This site on thioredoxin poses a problem of mixed chemistry. A tryptophan and other nonpolar side chains share the surface with serines, glutamates and an arginine, so a binder has to cover oily patches without stranding polar groups. Our binder is an antibody Fv, numbered sequentially along each chain, as is the target. Structures and outcomes alike are computed predictions, with no lab measurement behind them.

Target: MTEPLLDPWNDAARIAAYLEDTSTRLVIGLGAEWCSRCESVQPQFATLARAPARAEHWLWLNLEEHGELLGDFMPQTLPLLWVYEGPQLIHYGSPEALTGSLDSTAFLNAMAPLTPTPEANIRDCLVKPVWAI

Starting design: VH: QVQLQESGPGLVQPSQSLSITCTVSGFSLTDYAIHWVRQSPGKGLEWLGVIYQFGNTKYNAAFISRLSISKDNSKSQVFFKMNSLQTNDTAIYFCVREDDDLIALAYWGQGTLVTVSA VL: DVLMTQTPLSLPVSLGDQASISCRSSQTLQIMPGISLVEWYLQKPGQSPKLLIYKASNRASGVPDRFSGSGSGTDFTLKISRVEAADLGVYYCFQGAKSPRTFGGGTKLEIK

Predicted starting complex, target first:
Amino acid sequence: MTEPLLDPWNDAARIAAYLEDTSTRLVIGLGAEWCSRCESVQPQFATLARAPARAEHWLWLNLEEHGELLGDFMPQTLPLLWVYEGPQLIHYGSPEALTGSLDSTAFLNAMAPLTPTPEANIRDCLVKPVWAI
Amino acid sequence: QVQLQESGPGLVQPSQSLSITCTVSGFSLTDYAIHWVRQSPGKGLEWLGVIYQFGNTKYNAAFISRLSISKDNSKSQVFFKMNSLQTNDTAIYFCVREDDDLIALAYWGQGTLVTVSA
Amino acid sequence: DVLMTQTPLSLPVSLGDQASISCRSSQTLQIMPGISLVEWYLQKPGQSPKLLIYKASNRASGVPDRFSGSGSGTDFTLKISRVEAADLGVYYCFQGAKSPRTFGGGTKLEIK
Repeated sequence: MTEPLLDPWNDAARIAAYLEDTSTRLVIGLGAEWCSRCESVQPQFATLARAPARAEHWLWLNLEEHGELLGDFMPQTLPLLWVYEGPQLIHYGSPEALTGSLDSTAFLNAMAPLTPTPEANIRDCLVKPVWAI
Repeated sequence: QVQLQESGPGLVQPSQSLSITCTVSGFSLTDYAIHWVRQSPGKGLEWLGVIYQFGNTKYNAAFISRLSISKDNSKSQVFFKMNSLQTNDTAIYFCVREDDDLIALAYWGQGTLVTVSA
Repeated sequence: DVLMTQTPLSLPVSLGDQASISCRSSQTLQIMPGISLVEWYLQKPGQSPKLLIYKASNRASGVPDRFSGSGSGTDFTLKISRVEAADLGVYYCFQGAKSPRTFGGGTKLEIK
């Protein structure tokens, strides 16, 4: 069976390793219970995580439970998506145009891109010793 | 112009099922979540659940065992079904569209009265 | 569930008076710094609730500026600076921060 979504607590070491492995892609989503578009997107995100088309790993963060992983970043809009190839952020945006995406390429192509800021560098939090090692 | 209109059976007997259709216009169900709220003399306003843009749902735990919400985007219709009605389920039932920018229940249908009587 | 306690249950006024309605939640409703997911609604007889205030203090489109919302955390207030006949009805507070979303018990604004 394919692996489900990564768990930020139990998979912390694996997540940190993927953020250094240029042969893998880590897709990170951020949502909140009060955000209807986030709740709409999350099941599609989870579906894609179970059947990745390539060396992809998928992580969903919940603002209520995982907010400390944001460091000083305070989101102005939700949902948000980061895509890393190893250490490099290759996409940052909002999956606002999600209407039944069938694979990860279609899902990622539907992102509305945003400009990354230093505060939005979630990688720095995910590789810290407290979470990973 | 955003509009929502509920259509329900009016009178239901105890132990029966309730079905209400919410017909919407002025927006696409693929763009907005639809909530269900009821109003009764004994309990006031109660949030029942929501169907999100992609069709997934969340229910108030008090109703989760007997409540089902679904929709047909092409017909602009949301369907509310609640099983095992009792007399204390007598209420006005509303469908409500959320506004994403306000993060608020901004647009309400007129409501449909459902009376549960032996 | 988050309990939303409104006071008073009934608020008799004369037209032109100021009115103040309180809503207290059993848990914080702040979702981000400076943002609490509290709404206020007015329901007139035979009508659906109408959104007045969202995010605790922002007026919805078309709502007169005599309505103001304030508060943070667990204590919220709706004020009407000069009550008009069109303002009579039942006011509800509401929280969208926690599941299930919950309403206050209502405050009836009525003529003395």

At the start, the heavy-chain loops face the helical stretch from target S36 to Q44, while light-chain CDR-L1 and heavy-chain I103 gather around target W34. Each variant is made from, and compared with, the best design so far, called the current lead.

Problem: After light-chain G96A, how well does the antibody bind?

Solution: Probably less well than before, so the starting design remains the current lead. Glycine and alanine both only graze target W34 from CDR-L3. Elsewhere, heavy-chain D31 loses its backbone hydrogen bond to target R37, but nothing at the swapped position explains the decline.

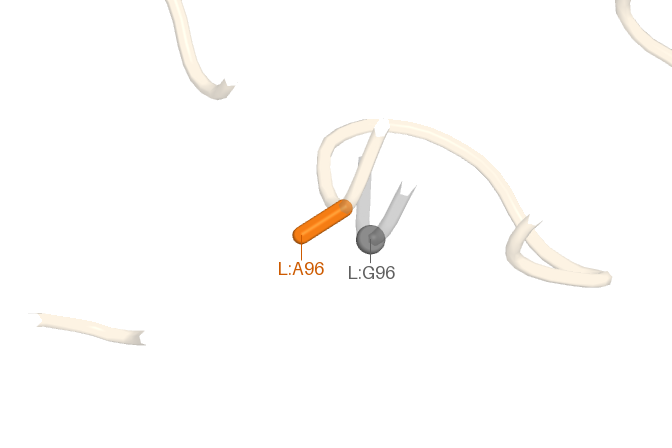
Light-chain G96A, with the old residue in gray and the new in orange; target residues, blue in these close-ups, are too distant to be drawn here. Dashes in these pictures mark polar contacts in a single prediction; the text counts only contacts that most of the models share.

Problem: Does the light-chain A97K variant retain, exceed or fall short of the current lead's binding?

Solution: It is predicted to exceed it, and the swap is kept. In CDR-L3, alanine only brushes target W34, whereas lysine also reaches toward target E64. The contact is marginal, but a positive charge near that glutamate may account for the gain.

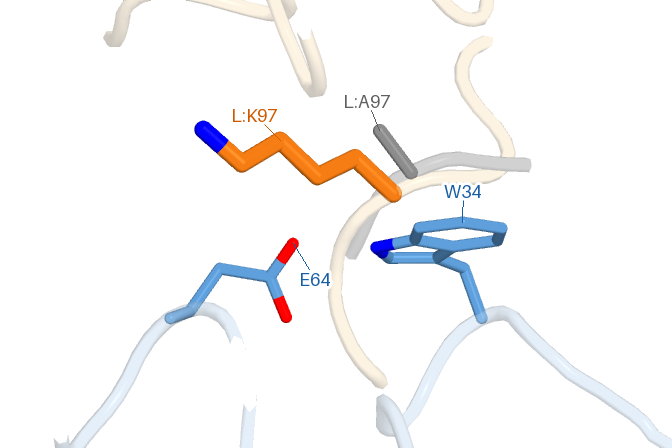
Light-chain A97K with target W34 and E64.

Problem: How does predicted affinity change with heavy-chain E98R?

Solution: It falls sharply, and the swap is discarded. The CDR-H3 glutamate hydrogen-bonds to target S36. With arginine, the antibody cannot be placed reliably, so there are no new contacts to read. Replacing a hydrogen-bond acceptor with a longer, positive donor plausibly disrupts the pairing.

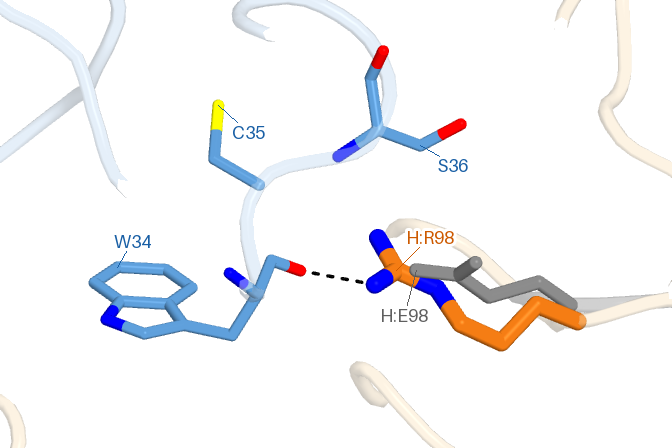
Heavy-chain E98R with target W34, C35 and S36.

Problem: How well does the antibody bind after heavy-chain F54L?

Solution: Probably better than before, and this variant becomes the current lead. In CDR-H2, phenylalanine lies against target S40, V41, Q44 and T99. Leucine keeps the backbone hydrogen bond to S40 and settles against target L98 and T99, suggesting that a smaller, branched side chain suits that loop. Heavy-chain N56 also gains contact with target S40, and light-chain M32 trades target W34 for P75.

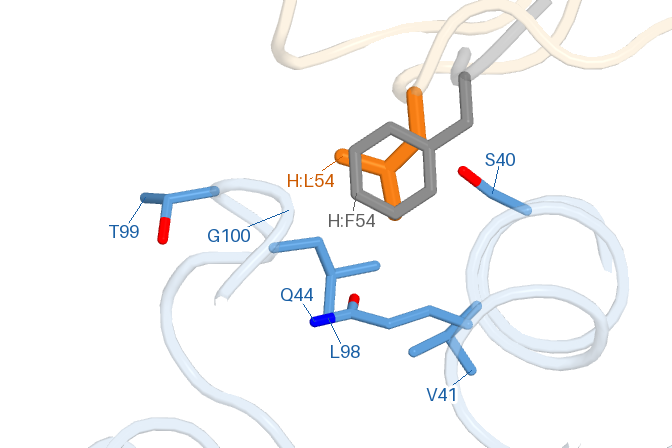
Heavy-chain F54L with target S40, V41, Q44, L98 and T99.

Problem: Does the heavy-chain E98M variant match, surpass or trail the current lead in binding?

Solution: It is predicted to trail it, so glutamate stays. Methionine is similar in size but only skims target W34 and S36, giving up the hydrogen bond to S36. The backbone hydrogen bond between heavy-chain Q53 and target S40 also disappears. These polar losses are the likely cost.

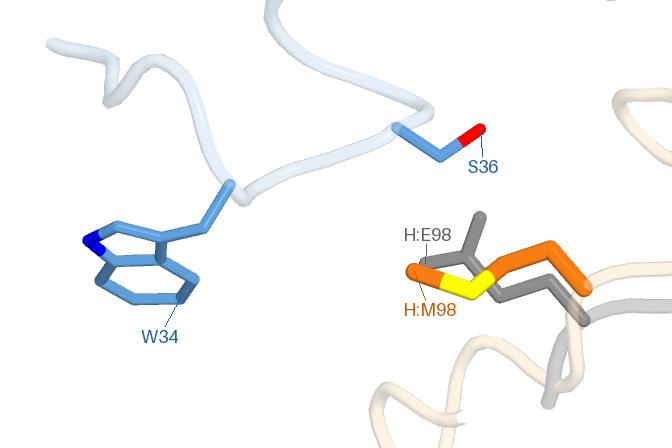
Heavy-chain E98M with target W34 and S36.

Problem: What happens to predicted affinity with heavy-chain K58S?

Solution: It holds steady, and the current lead keeps lysine. That CDR-H2 residue forms a salt bridge with target E39, while serine finds no lasting contact. Heavy-chain L54 also shifts from target T99 to G100. The bridge seems to add little, perhaps because pairing the charges scarcely repays taking them out of water.

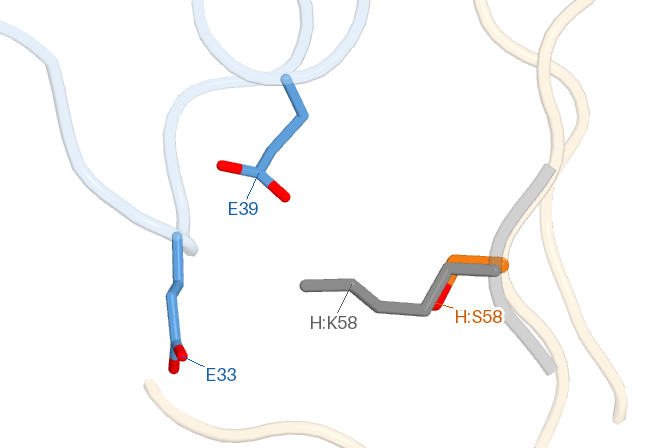
Heavy-chain K58S with target E33 and E39.

Problem: With light-chain G96A made on the current lead, how well does the antibody bind?

Solution: Probably about as well as before, and the swap is not adopted. Either residue again only grazes target W34, though heavy-chain D100 gains a salt bridge with target R37. The earlier penalty does not recur, so the effect of a swap appears to depend on the surrounding sequence.

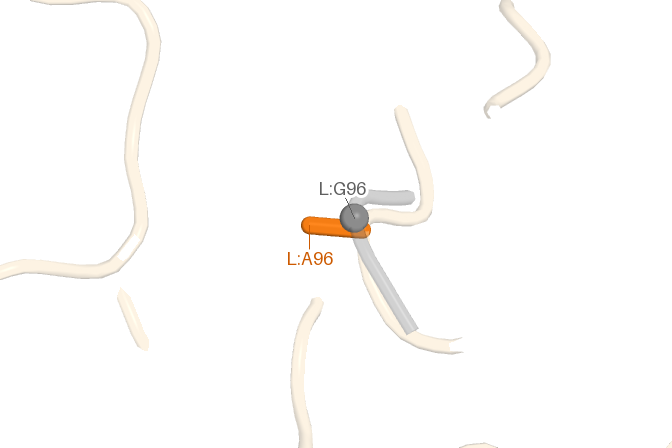
Light-chain G96A, with no target residue near enough to draw.

Problem: Does the light-chain S99T variant retain, exceed or fall short of the current lead's binding?

Solution: It is expected to retain it, and serine stays. Threonine preserves this CDR-L3 position's backbone hydrogen bond to target E33 and adds a side-chain bond to it, while heavy-chain L54 loses touch with target T99. The changes may cancel, or the new bond may merely replace one made with water.

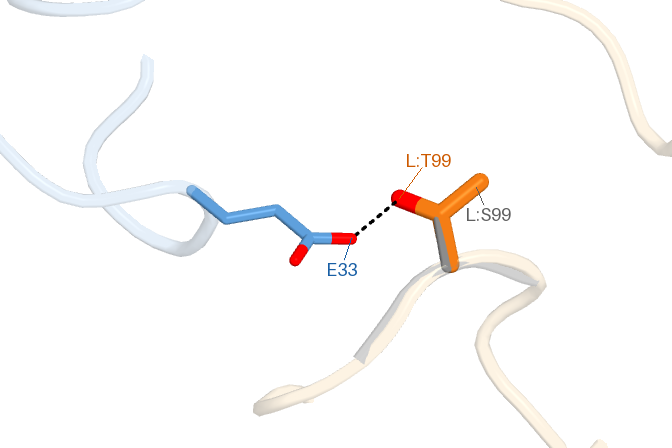
Light-chain S99T with target E33.

Problem: What change in predicted affinity follows heavy-chain Q53W?

Solution: It falls, and the swap is dropped. In CDR-H2, glutamine rests against target R37 and S40 and makes a backbone hydrogen bond to S40. Tryptophan extends the contact to target S36 but loses that bond, and neighboring heavy-chain L54 loses target T99. The bulky ring may push the loop out of position.

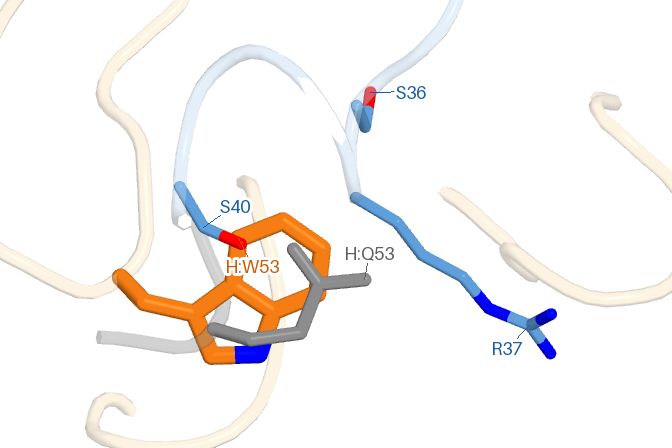
Heavy-chain Q53W with target S36, R37 and S40.

Problem: After heavy-chain Y52R, how well does the antibody bind?

Solution: Probably far less well, so tyrosine remains. This CDR-H2 residue lies across target S36, E39 and S40. The arginine variant yields no trustworthy arrangement of the complex. By inference, a flexible, charged chain cannot replace the broad ring against this helix, even with a glutamate nearby.

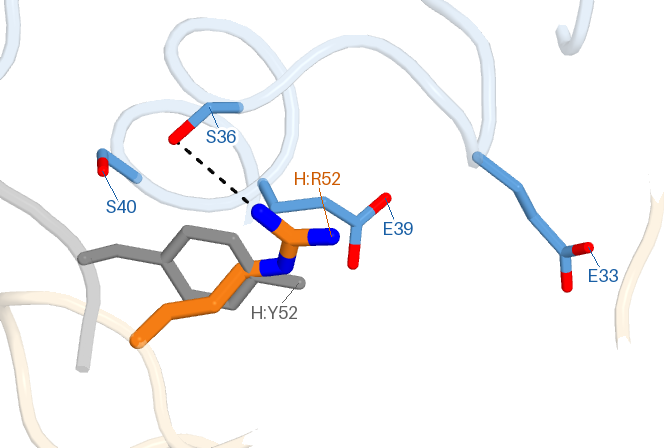
Heavy-chain Y52R with target E33, S36, E39 and S40.

Problem: Does the heavy-chain E98L variant match, surpass or trail the current lead in binding?

Solution: It is predicted to trail far behind and is rejected. Leucine's side chain cannot hydrogen-bond to target S36 as glutamate does, and it makes no consistent target contact. Heavy-chain Q53 also loses its backbone bond to target S40, and light-chain M32 leaves target P75. As with methionine, a nonpolar residue seems a poor partner for the serine hydroxyl.

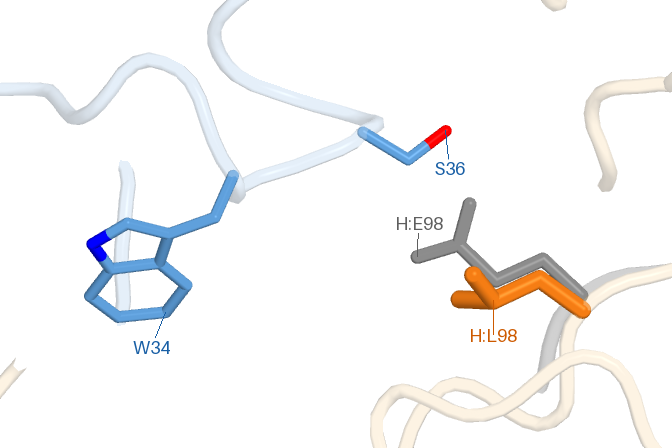
Heavy-chain E98L with target W34 and S36.

Problem: How does predicted affinity respond to heavy-chain E98R, now that heavy-chain L54 is present?

Solution: It falls, and glutamate again stays. Arginine exchanges the hydrogen bond to target S36 for one to the backbone of target W34. Heavy-chain Q53 now bonds to target S36, light-chain R101 bonds to the backbone of target E33, and light-chain K97 presses against target E64. These additions apparently cannot make up for losing the glutamate.

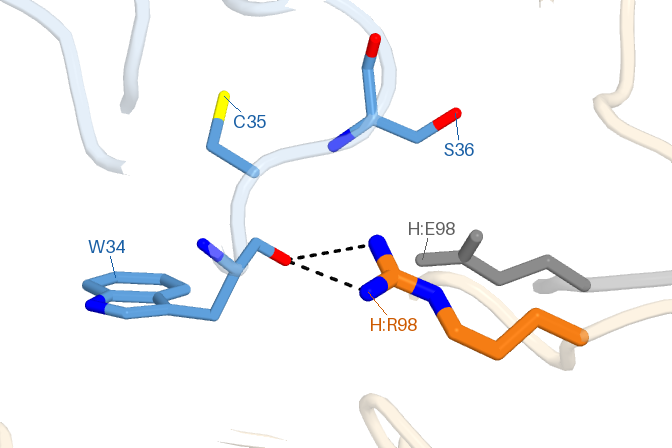
Heavy-chain E98R with target W34, C35 and S36.

Problem: How well does the antibody bind after heavy-chain D100Y?

Solution: Probably about as well as before, leaving the current lead unchanged. In that design, the CDR-H3 aspartate makes only glancing contact with target R37, whereas tyrosine lies against it. An aromatic ring can pair with arginine's flat, charged end, but here that may only offset the lost charge attraction.

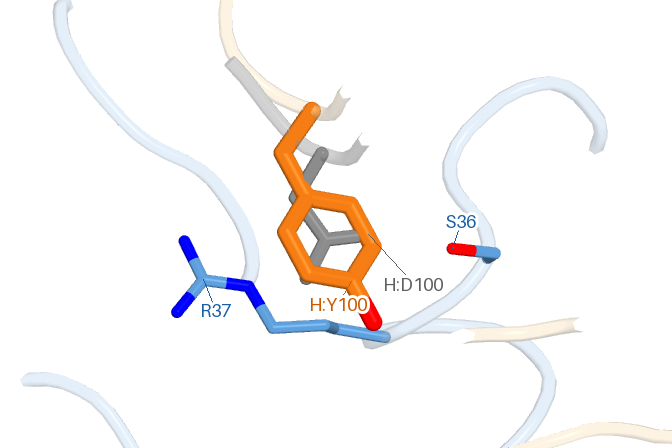
Heavy-chain D100Y with target S36 and R37.

Problem: Does the variant combining heavy-chain D100W and light-chain G96A retain, exceed or fall short of the current lead's binding?

Solution: It is predicted to exceed it, and both swaps are kept. Tryptophan rests against target R37, which aspartate only brushes, and heavy-chain L54 gains contact with target G100. Alanine, like glycine, hardly reaches target W34. G96A alone is neutral on this same lead, which hints at a favorable cation–π interaction between tryptophan and arginine. However, D100W is never tested alone, so the gain belongs to the pair.

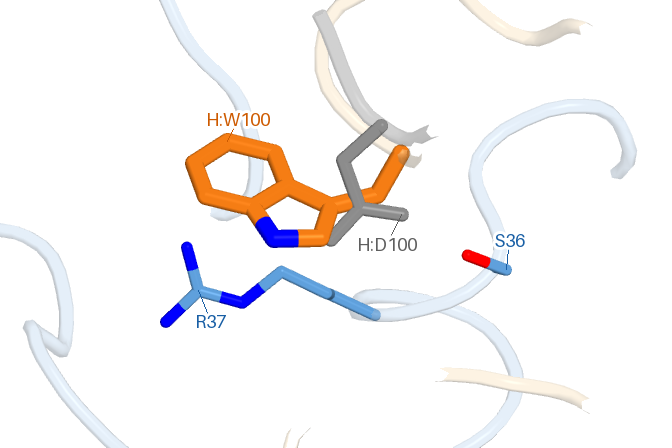
Heavy-chain D100W with target S36 and R37.

Problem: What does heavy-chain I103R do to predicted affinity?

Solution: It lowers it steeply, and isoleucine is retained. This CDR-H3 residue sits against target W34, as do light-chain I31 and L37. The variant gives no dependable structure of the complex, but forcing a charge into that nonpolar cluster is a likely cause.

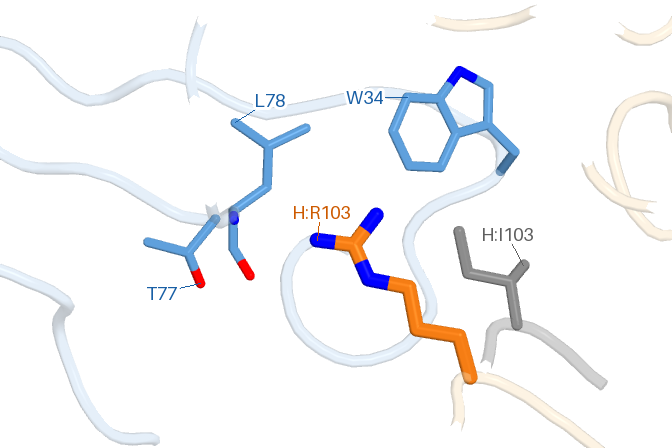
Heavy-chain I103R with target W34, T77 and L78.

The best design overall carries heavy-chain F54L and D100W with light-chain G96A and A97K. It is predicted to bind far better than the starting design, and its interface is modelled with confidence.

Final design: VH: QVQLQESGPGLVQPSQSLSITCTVSGFSLTDYAIHWVRQSPGKGLEWLGVIYQLGNTKYNAAFISRLSISKDNSKSQVFFKMNSLQTNDTAIYFCVREDWDLIALAYWGQGTLVTVSA VL: DVLMTQTPLSLPVSLGDQASISCRSSQTLQIMPGISLVEWYLQKPGQSPKLLIYKASNRASGVPDRFSGSGSGTDFTLKISRVEAADLGVYYCFQAKKSPRTFGGGTKLEIK

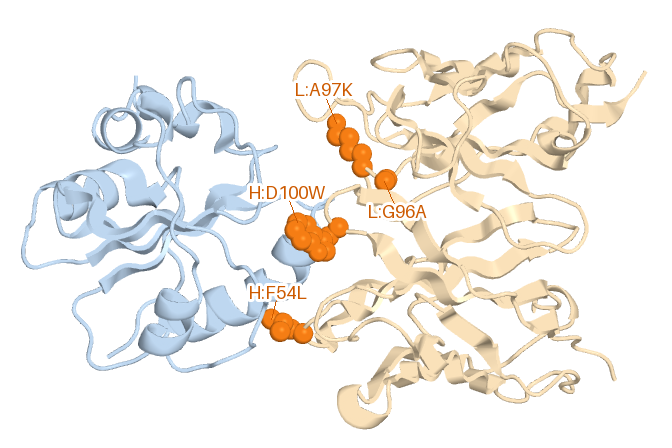
The final complex, with the target in pale blue, the antibody in pale orange and side chains that differ from the start as orange spheres.

The predictions favor a binder that preserves heavy-chain E98 as a hydrogen-bond acceptor for target S36, heavy-chain Y52 as a ring against the helix, and heavy-chain I103 as a nonpolar partner for target W34. They also favor leucine over phenylalanine at heavy-chain 54, beside target L98 and T99, and lysine at light-chain 97, which forms a salt bridge with target E64 in the final model. Tryptophan at heavy-chain 100, facing target R37, is favored together with alanine at light-chain 96.

The salt bridge from heavy-chain K58 and an extra hydrogen bond from light-chain 99 appear to matter little. The predictions argue against arginine at heavy-chain 52, 98 or 103, nonpolar replacements for heavy-chain E98, and a bulky ring at heavy-chain 53.